Biochemist: The target is a DUF1990 domain-containing protein from Chloroflexota. Its sequence: MNTESEQPDDATTQDANPQPATKQPRDAAYWARYTERMTVLNVPEGATNRNVEGRRALSPLQGFGKLWQKTYKVRLEGADVSPQEVIRIWKQDFPKFWGATTMGNRFYAPIGGLTPGEVVLINADTPGGGKMSTGIMVMYADDESFTFMTPQGHPFSGWVTFSAYEAGGATVAQAQVLIRPNDPLYEVAMPLGLGRSEDKIWLRTLEALSRHFGVDAPIEMKATVVDRKLQWSQARNIWHNVILRTVVYTMWAPTRRVRELVGRRIPRYRV

The starting binder is a nanobody: DVQLVESGGGLVQPGGSLRLSCAASESNFSGYQYAWYRQGPGEQRELVAVIPPPGFPAYADSVKGRFTISRDNAKNMVYLLMSNLRPEDTAVYYCNRGFNDPWGQGTQVTVSS

This is the structural model for those sequences.
């Protein structure tokens, strides 16, 4: 149903001349459609879909902790590759480059690629034998950049943008993270190792990308706190904390495993 | 070094609108995220809206649905269109990319009858 909202007069556009206010310079297909809750359309074989289905995507403004902005860059000096080609390859083969893969995480890339609105499952084994399940949603993707946002309960509330650009005769690849620790437990965890683990993920990601293009260059990193305010109204995010929910699920795992073994018609193949 | 210059503030009645502008002198404008912050009297500076390089905005809950952040990479400009203004929106508004860049003077927005 169309509302009879007043179109902004051309006086509300940027100088009102280059394009009409009702037409976008970019196709809406570059953006995820707004959705209140994530839906995982196809669960890949072997993937666990817990803590993603039915969760909202959270912006960097809906987390508990201090707001961090971190940028990781690599110059692809000597590689004759355009920014657009870097982004195409990065999107096409994202799990190959993703540093968290070397840390035991599995990124279940969708068959259709990283397109706006896709919800991607991420699984990791835990010491207790259960799987931590979280994910991301692709909020934006074009030939120059793509952006992931996190679901409720993820350690971080916010996004990461992958982009590439030309500077000084070389293509620069960049990952830029804008995030808050999602709840008070994650905020406390930052100095205890969570922050270093995040840094390691993105450093390894850009190292893998640069190696793909035959470049062995240092990764530049900058990190800053851009809002020190703790958002106590967001402390309730802890109810969706994926680590806490995984602990609870894992505490019941022996009972579930016994029921599953007894309840299966043929408990074969699993030794 | 980047220079960020805010403008477009002023006095407005409740329910009114203003458009803030942020001019950047940075040659690599398209490679950075930009944000609008505000600081009310006696308050800490807070993030209001942010726009990453691809232009997907995010907003603080207090302004969502009323404020619109946008960027024009050709002009090195970031904008904040503020609609349905309320007295609690009264603040000095700042544009910054958050990489330890110095804060500008900001632009004052005052919402009162």

Where does it sit?

Structural biologist: On a face of strands bordered by loops, mixing the target's hydrophobic Trp159, Leu178 and Val226 with its polar Gln69, Gln176 and Lys222. Numbering is sequential along each chain, not by an antibody scheme. All structures and outcomes here are computed, not measured.

Biochemist: Take the binder's glycine 31 to valine in CDR1, with glycine 98 to asparagine in CDR3. Is predicted binding up, down or flat?

Structural biologist: Up, and both swaps carry forward. Position 31 loses its backbone hydrogen bond to target Gln174, but position 98, which only grazed the target, gains one to its Gln69. The pose shifts, bringing binder Phe99 onto target Leu178 and Val226. This variant alone cannot apportion the credit.

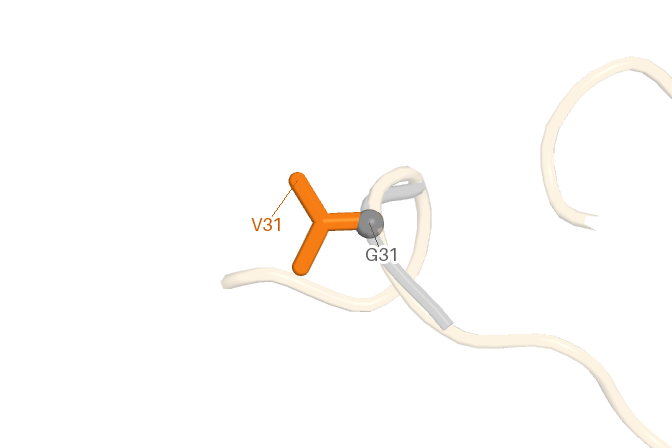
Glycine 31 to valine, with the old side chain gray and the new orange; target residues, blue in other close-ups, are too distant to appear. The close-ups each come from a single predicted structure, whose polar contacts are dashed; only those that persist from model to model count as bonds in the text.

Biochemist: Can glutamine 33 to proline in CDR1, with glycine 55 to histidine in CDR2, out-bind the best design so far?

Structural biologist: No, it is predicted to fall short. Gln33 hydrogen-bonds to target Gln69 and Trp159 and rests against Leu178. Proline only leans on Trp159, and His55, like the glycine, makes little contact. Losing the amide's bonds may be the cost.

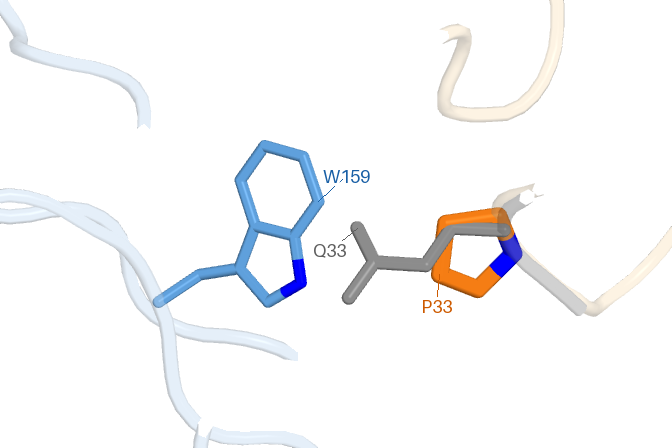
Glutamine 33 to proline, beside target Trp159.

Biochemist: Does phenylalanine 56 to glycine in CDR2, with phenylalanine 99 to isoleucine in CDR3, reduce the hold?

Structural biologist: Yes, the predicted hold drops sharply, and no reliable pose emerges. Phe56 lay against target Trp31, Met139 and Met149, and Phe99 against target Gln69, Leu178 and Val226. With both rings gone, neither can be singled out.

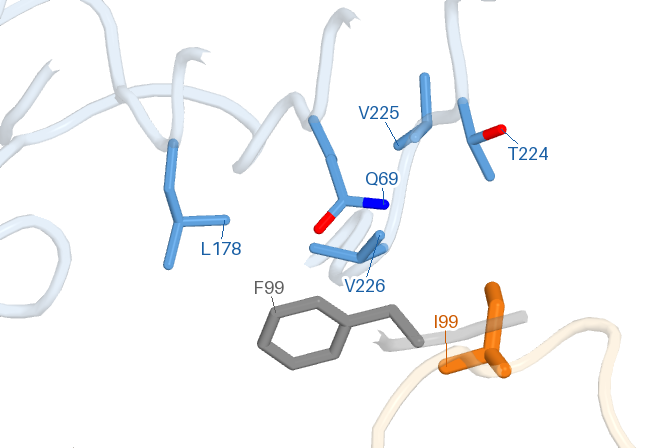
Phenylalanine 99 to isoleucine, overlaid on the earlier pose near target Gln69, Leu178 and Val226.

Biochemist: With phenylalanine 99 to serine alone, does the binder hold on any differently?

Structural biologist: Yes, it loses much of its modelled hold and cannot be placed with confidence. A small hydroxyl side chain presumably cannot cover target Leu178 and Val226 as the ring does.

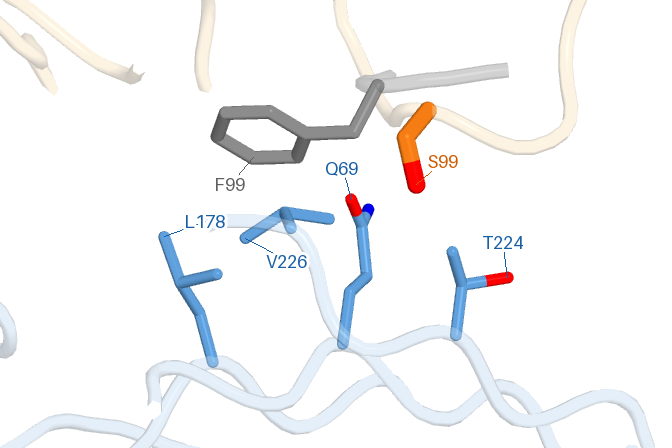
Phenylalanine 99 to serine, with target Gln69, Leu178 and Val226.

Biochemist: I only have budget for improvements. Does proline 54 to tyrosine with phenylalanine 56 to isoleucine, both in CDR2, qualify?

Structural biologist: It doesn't; predicted binding falls steeply and the pose becomes uncertain. Pro54 sat against target Trp31 and Tyr140, and Phe56 shared that tryptophan. Tyrosine may be too bulky there, though the swaps are confounded.

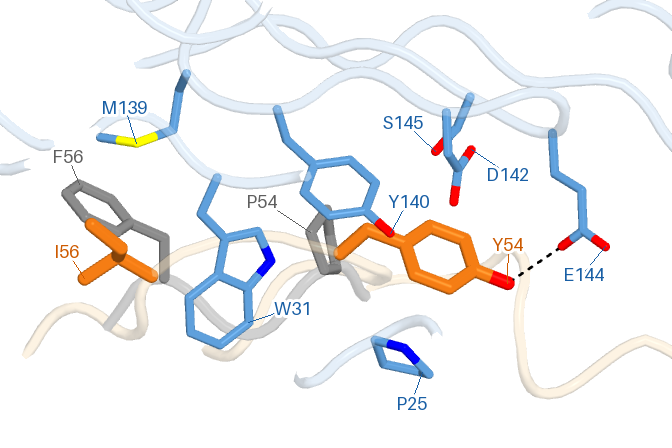
Proline 54 to tyrosine and phenylalanine 56 to isoleucine, near target Trp31, Met139 and Tyr140.

Biochemist: Would you expect proline 54 to glycine to loosen the hold?

Structural biologist: No, it is predicted to tighten it, and the swap stays. Glycine only brushes target Trp31, Tyr140 and Thr147, and binder Phe56 also comes off that tryptophan. The contacts don't explain the gain; perhaps a more flexible loop settles better.

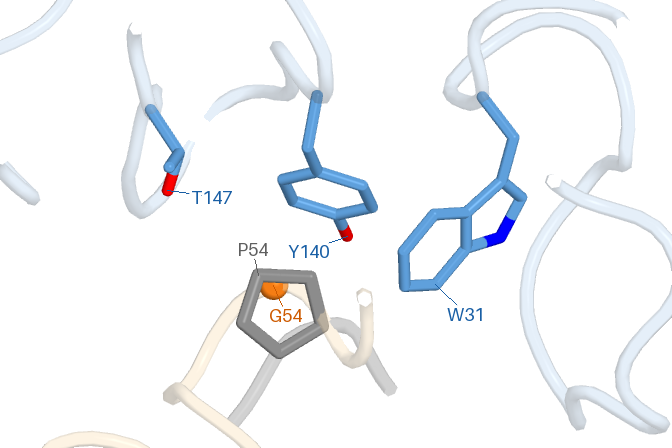
Proline 54 to glycine, with target Trp31, Tyr140 and Thr147.

Biochemist: Proline 57 to threonine with tyrosine 59 to phenylalanine, in CDR2: up, down or flat?

Structural biologist: Down, in the prediction. Neither residue at 57 makes a lasting contact, while position 59 loses its backbone hydrogen bond to target Gln62 as the pose moves. That loss may contribute.

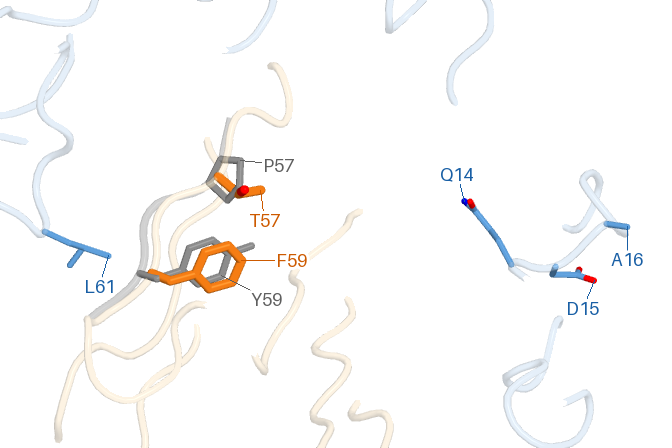
Tyrosine 59 to phenylalanine and proline 57 to threonine, near target Gln14, Asp15 and Leu61.

Biochemist: Can valine 50 to methionine with phenylalanine 56 to asparagine, also in CDR2, beat the best design so far?

Structural biologist: No, computed binding falls far short, with no dependable pose. Val50 nestled among target Leu61, Trp159 and Leu178, and Phe56 against target Met139 and Met149. Methionine may crowd the first patch, or a polar amide may suit the second poorly.

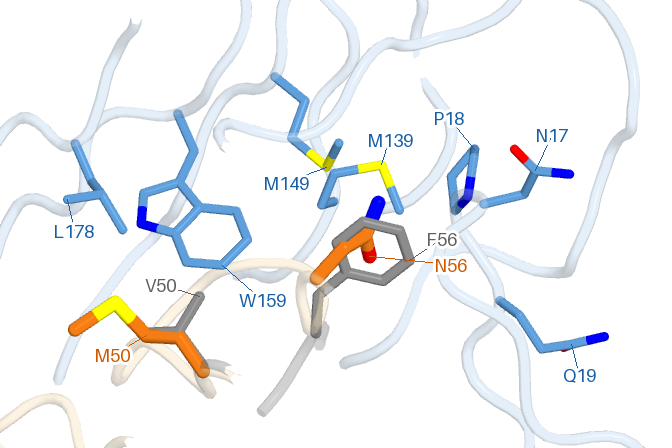
Valine 50 to methionine and phenylalanine 56 to asparagine, overlaid on the earlier pose near target Met139, Met149, Trp159 and Leu178.

Biochemist: Does valine 50 to tyrosine, by itself, weaken the hold?

Structural biologist: Yes, the predicted hold is greatly reduced, and the binder finds no convincing position. The hydrophobic space beside target Trp159 probably fits a compact valine but not a large ring.

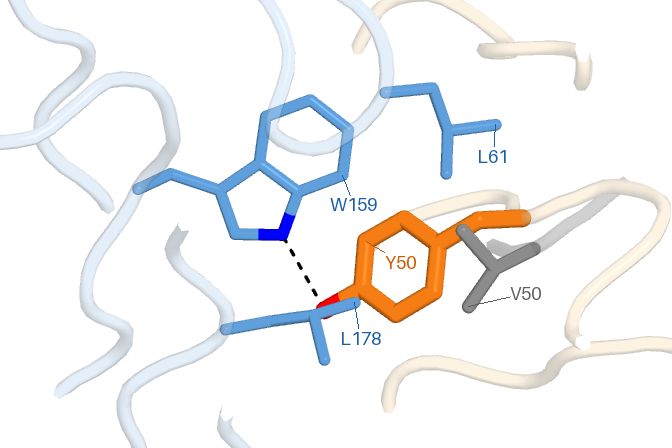
Valine 50 to tyrosine, among target Leu61, Trp159 and Leu178.

Biochemist: If we put in asparagine 98 to alanine and phenylalanine 99 to arginine, does the hold change?

Structural biologist: Yes, the modelled hold is far weaker. Ala98 loses the backbone bond to target Gln69, and Arg99 leaves the patch the ring covered, plausibly because charge suits it badly. New contacts, including a salt bridge from binder Glu46 to target Lys229, don't compensate.

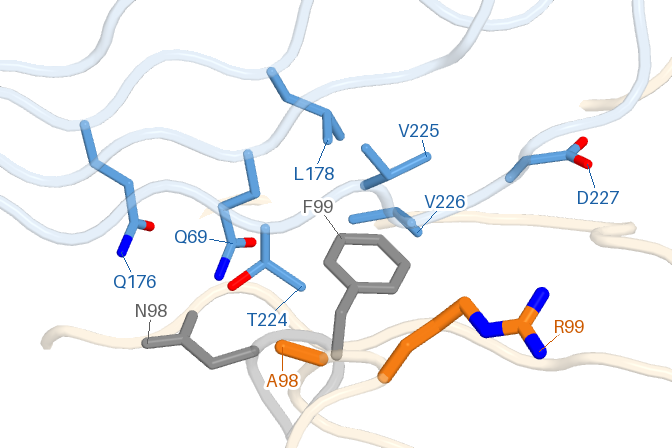
Asparagine 98 to alanine and phenylalanine 99 to arginine, near target Gln69, Leu178 and Val226.

Biochemist: Does reverting asparagine 98 to glycine earn a place in my budget?

Structural biologist: It doesn't; expected binding goes down. The backbone bond to target Gln69 disappears, as does binder Gln33's bond to the same residue. This isolates Asn98 as useful, perhaps because it steadies the loop in a bonding shape.

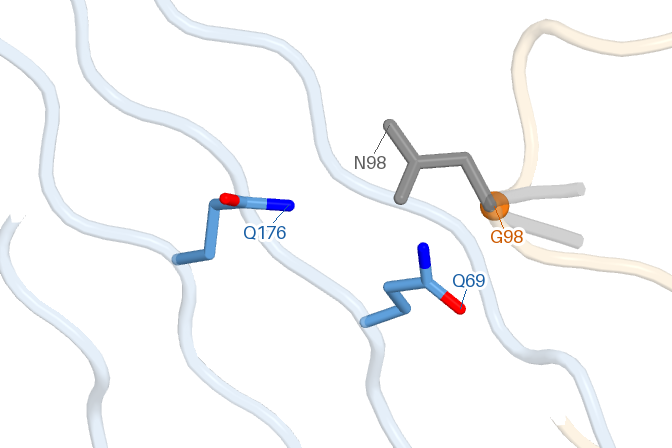
Asparagine 98 to glycine, with target Gln69 and Gln176.

Biochemist: Would asparagine 28 to valine with glutamine 33 to leucine, both in CDR1, loosen the hold?

Structural biologist: Yes, it is predicted to loosen greatly, leaving no trustworthy pose. Asn28 only skimmed target Tyr165 and Glu166, whereas Gln33 hydrogen-bonded to target Gln69, Trp159 and Gln176. Leucine's side chain cannot do that, making it the likelier culprit.

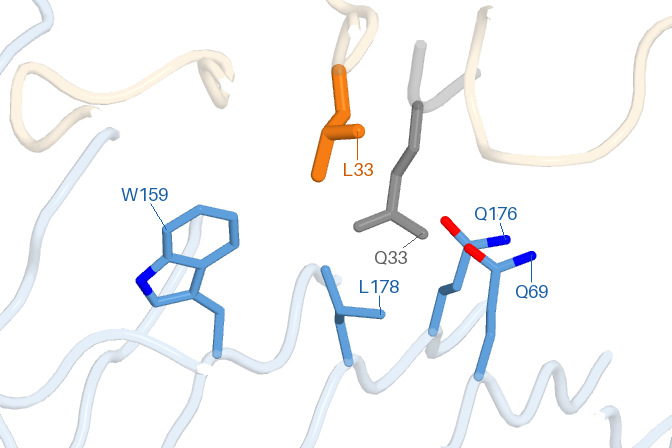
Glutamine 33 to leucine, among target Gln69, Trp159, Gln176 and Leu178.

Biochemist: Up, down or flat for proline 57 to alanine, with asparagine 100 to glutamate in CDR3?

Structural biologist: Up, by prediction, and both are kept. At 100, a hydrogen bond to target Lys222 becomes a salt bridge. Ala57 just reaches target Trp159, and binder Asn98 gains a bond to target Gln176. Charge pairing is a plausible cause, though not isolated.

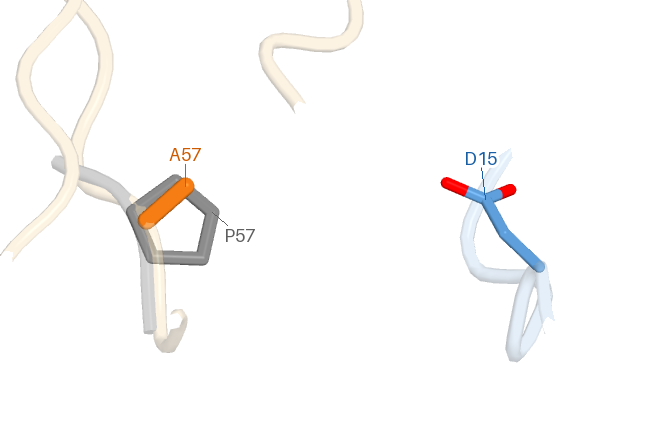
Proline 57 to alanine, with target Asp15.

Biochemist: Can asparagine 28 to serine with glutamate 100 to asparagine out-bind that design?

Structural biologist: No, it is predicted to fall far short. Position 28 loses only a faint contact. Asn100 bonds to target Thr224 instead of pairing with Lys222, and binder Asn98 lets go of target Gln176. That again suggests the salt bridge matters.

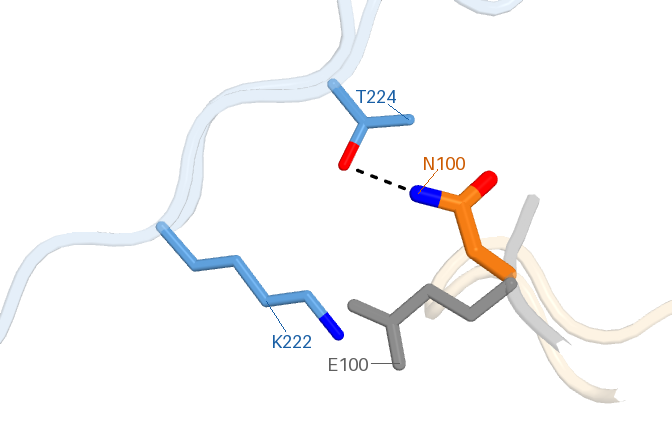
Glutamate 100 to asparagine, with target Lys222 and Thr224.

Biochemist: Does valine 31 to alanine with phenylalanine 56 to glycine reduce the hold?

Structural biologist: No, the computed hold becomes firmer, and both carry forward. Ala31 keeps valine's contact with target Tyr165 and restores the backbone bond to target Gln174. Gly56 gives up the ring's packing against target Trp31, Met139 and Met149, while binder Pro52 settles onto target Thr161. The ring is dispensable here, suggesting that Ile99 drove the earlier loss alongside Gly56.

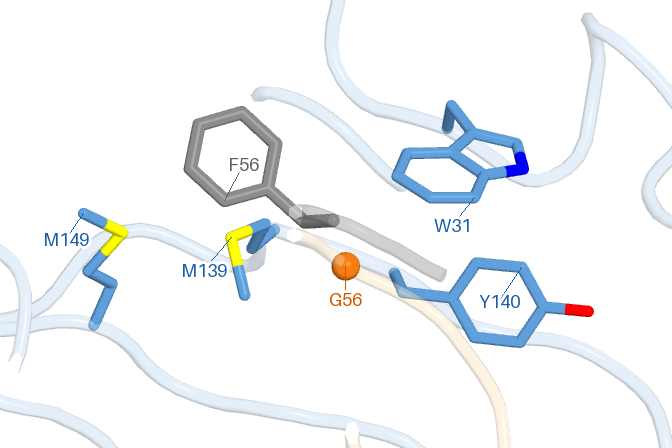
Phenylalanine 56 to glycine, near target Trp31, Met139, Tyr140 and Met149.

Biochemist: With proline 53 to serine and alanine 57 to phenylalanine, in CDR2, is the hold any different?

Structural biologist: Not really; it is predicted to be about the same, so neither is kept. Phe57 gains packing against target Trp31, but binder positions 52 and 53 lose theirs against target Thr161. The effects may cancel.

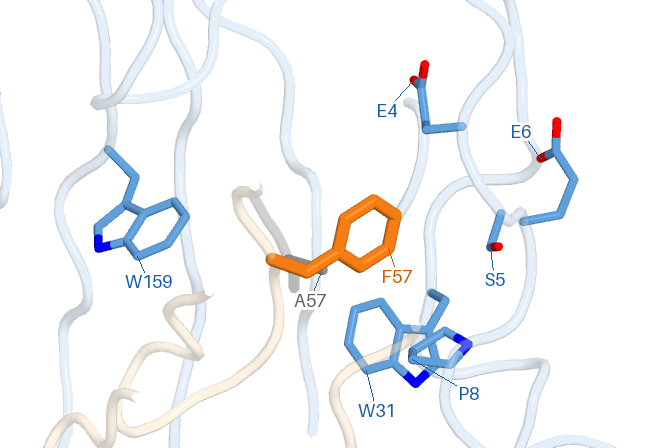
Alanine 57 to phenylalanine, near target Trp31 and Trp159.

Biochemist: Which design is best overall?

Structural biologist: The one carrying Ala31, Gly54, Gly56, Ala57, Asn98 and Glu100. It has a confidently modelled interface and is predicted to bind far better than the start: DVQLVESGGGLVQPGGSLRLSCAASESNFSAYQYAWYRQGPGEQRELVAVIPPGGGAAYADSVKGRFTISRDNAKNMVYLLMSNLRPEDTAVYYCNRNFEDPWGQGTQVTVSS

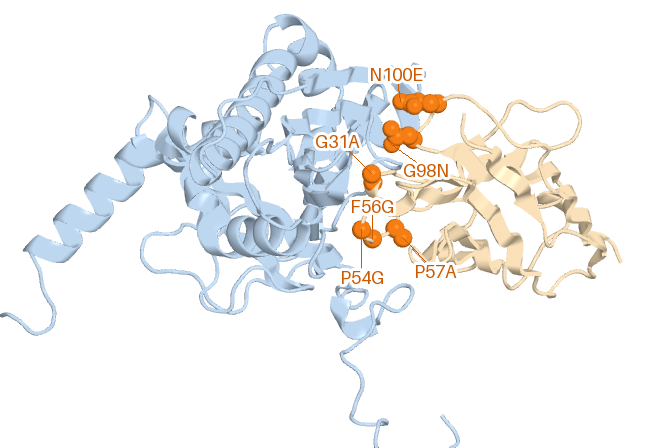
The final complex, target pale blue and binder pale orange, with side chains that differ from the start as orange spheres.

Biochemist: So what does this target want from a binder?

Structural biologist: The predictions favor an aromatic ring at binder position 99 over target Leu178 and Val226, and a compact hydrophobic residue at 50 against target Trp159. Around these, they favor the binder's Gln33 and Asn98 bonding to target Gln69, and probably an acid at 100 facing target Lys222. Glycine suits binder position 54, and small residues work at 31, 56 and 57, though those arrived in paired swaps. Avoid bulk at 50 and perhaps 54, small polar or charged residues at 99, and side chains at 33 that cannot hydrogen-bond.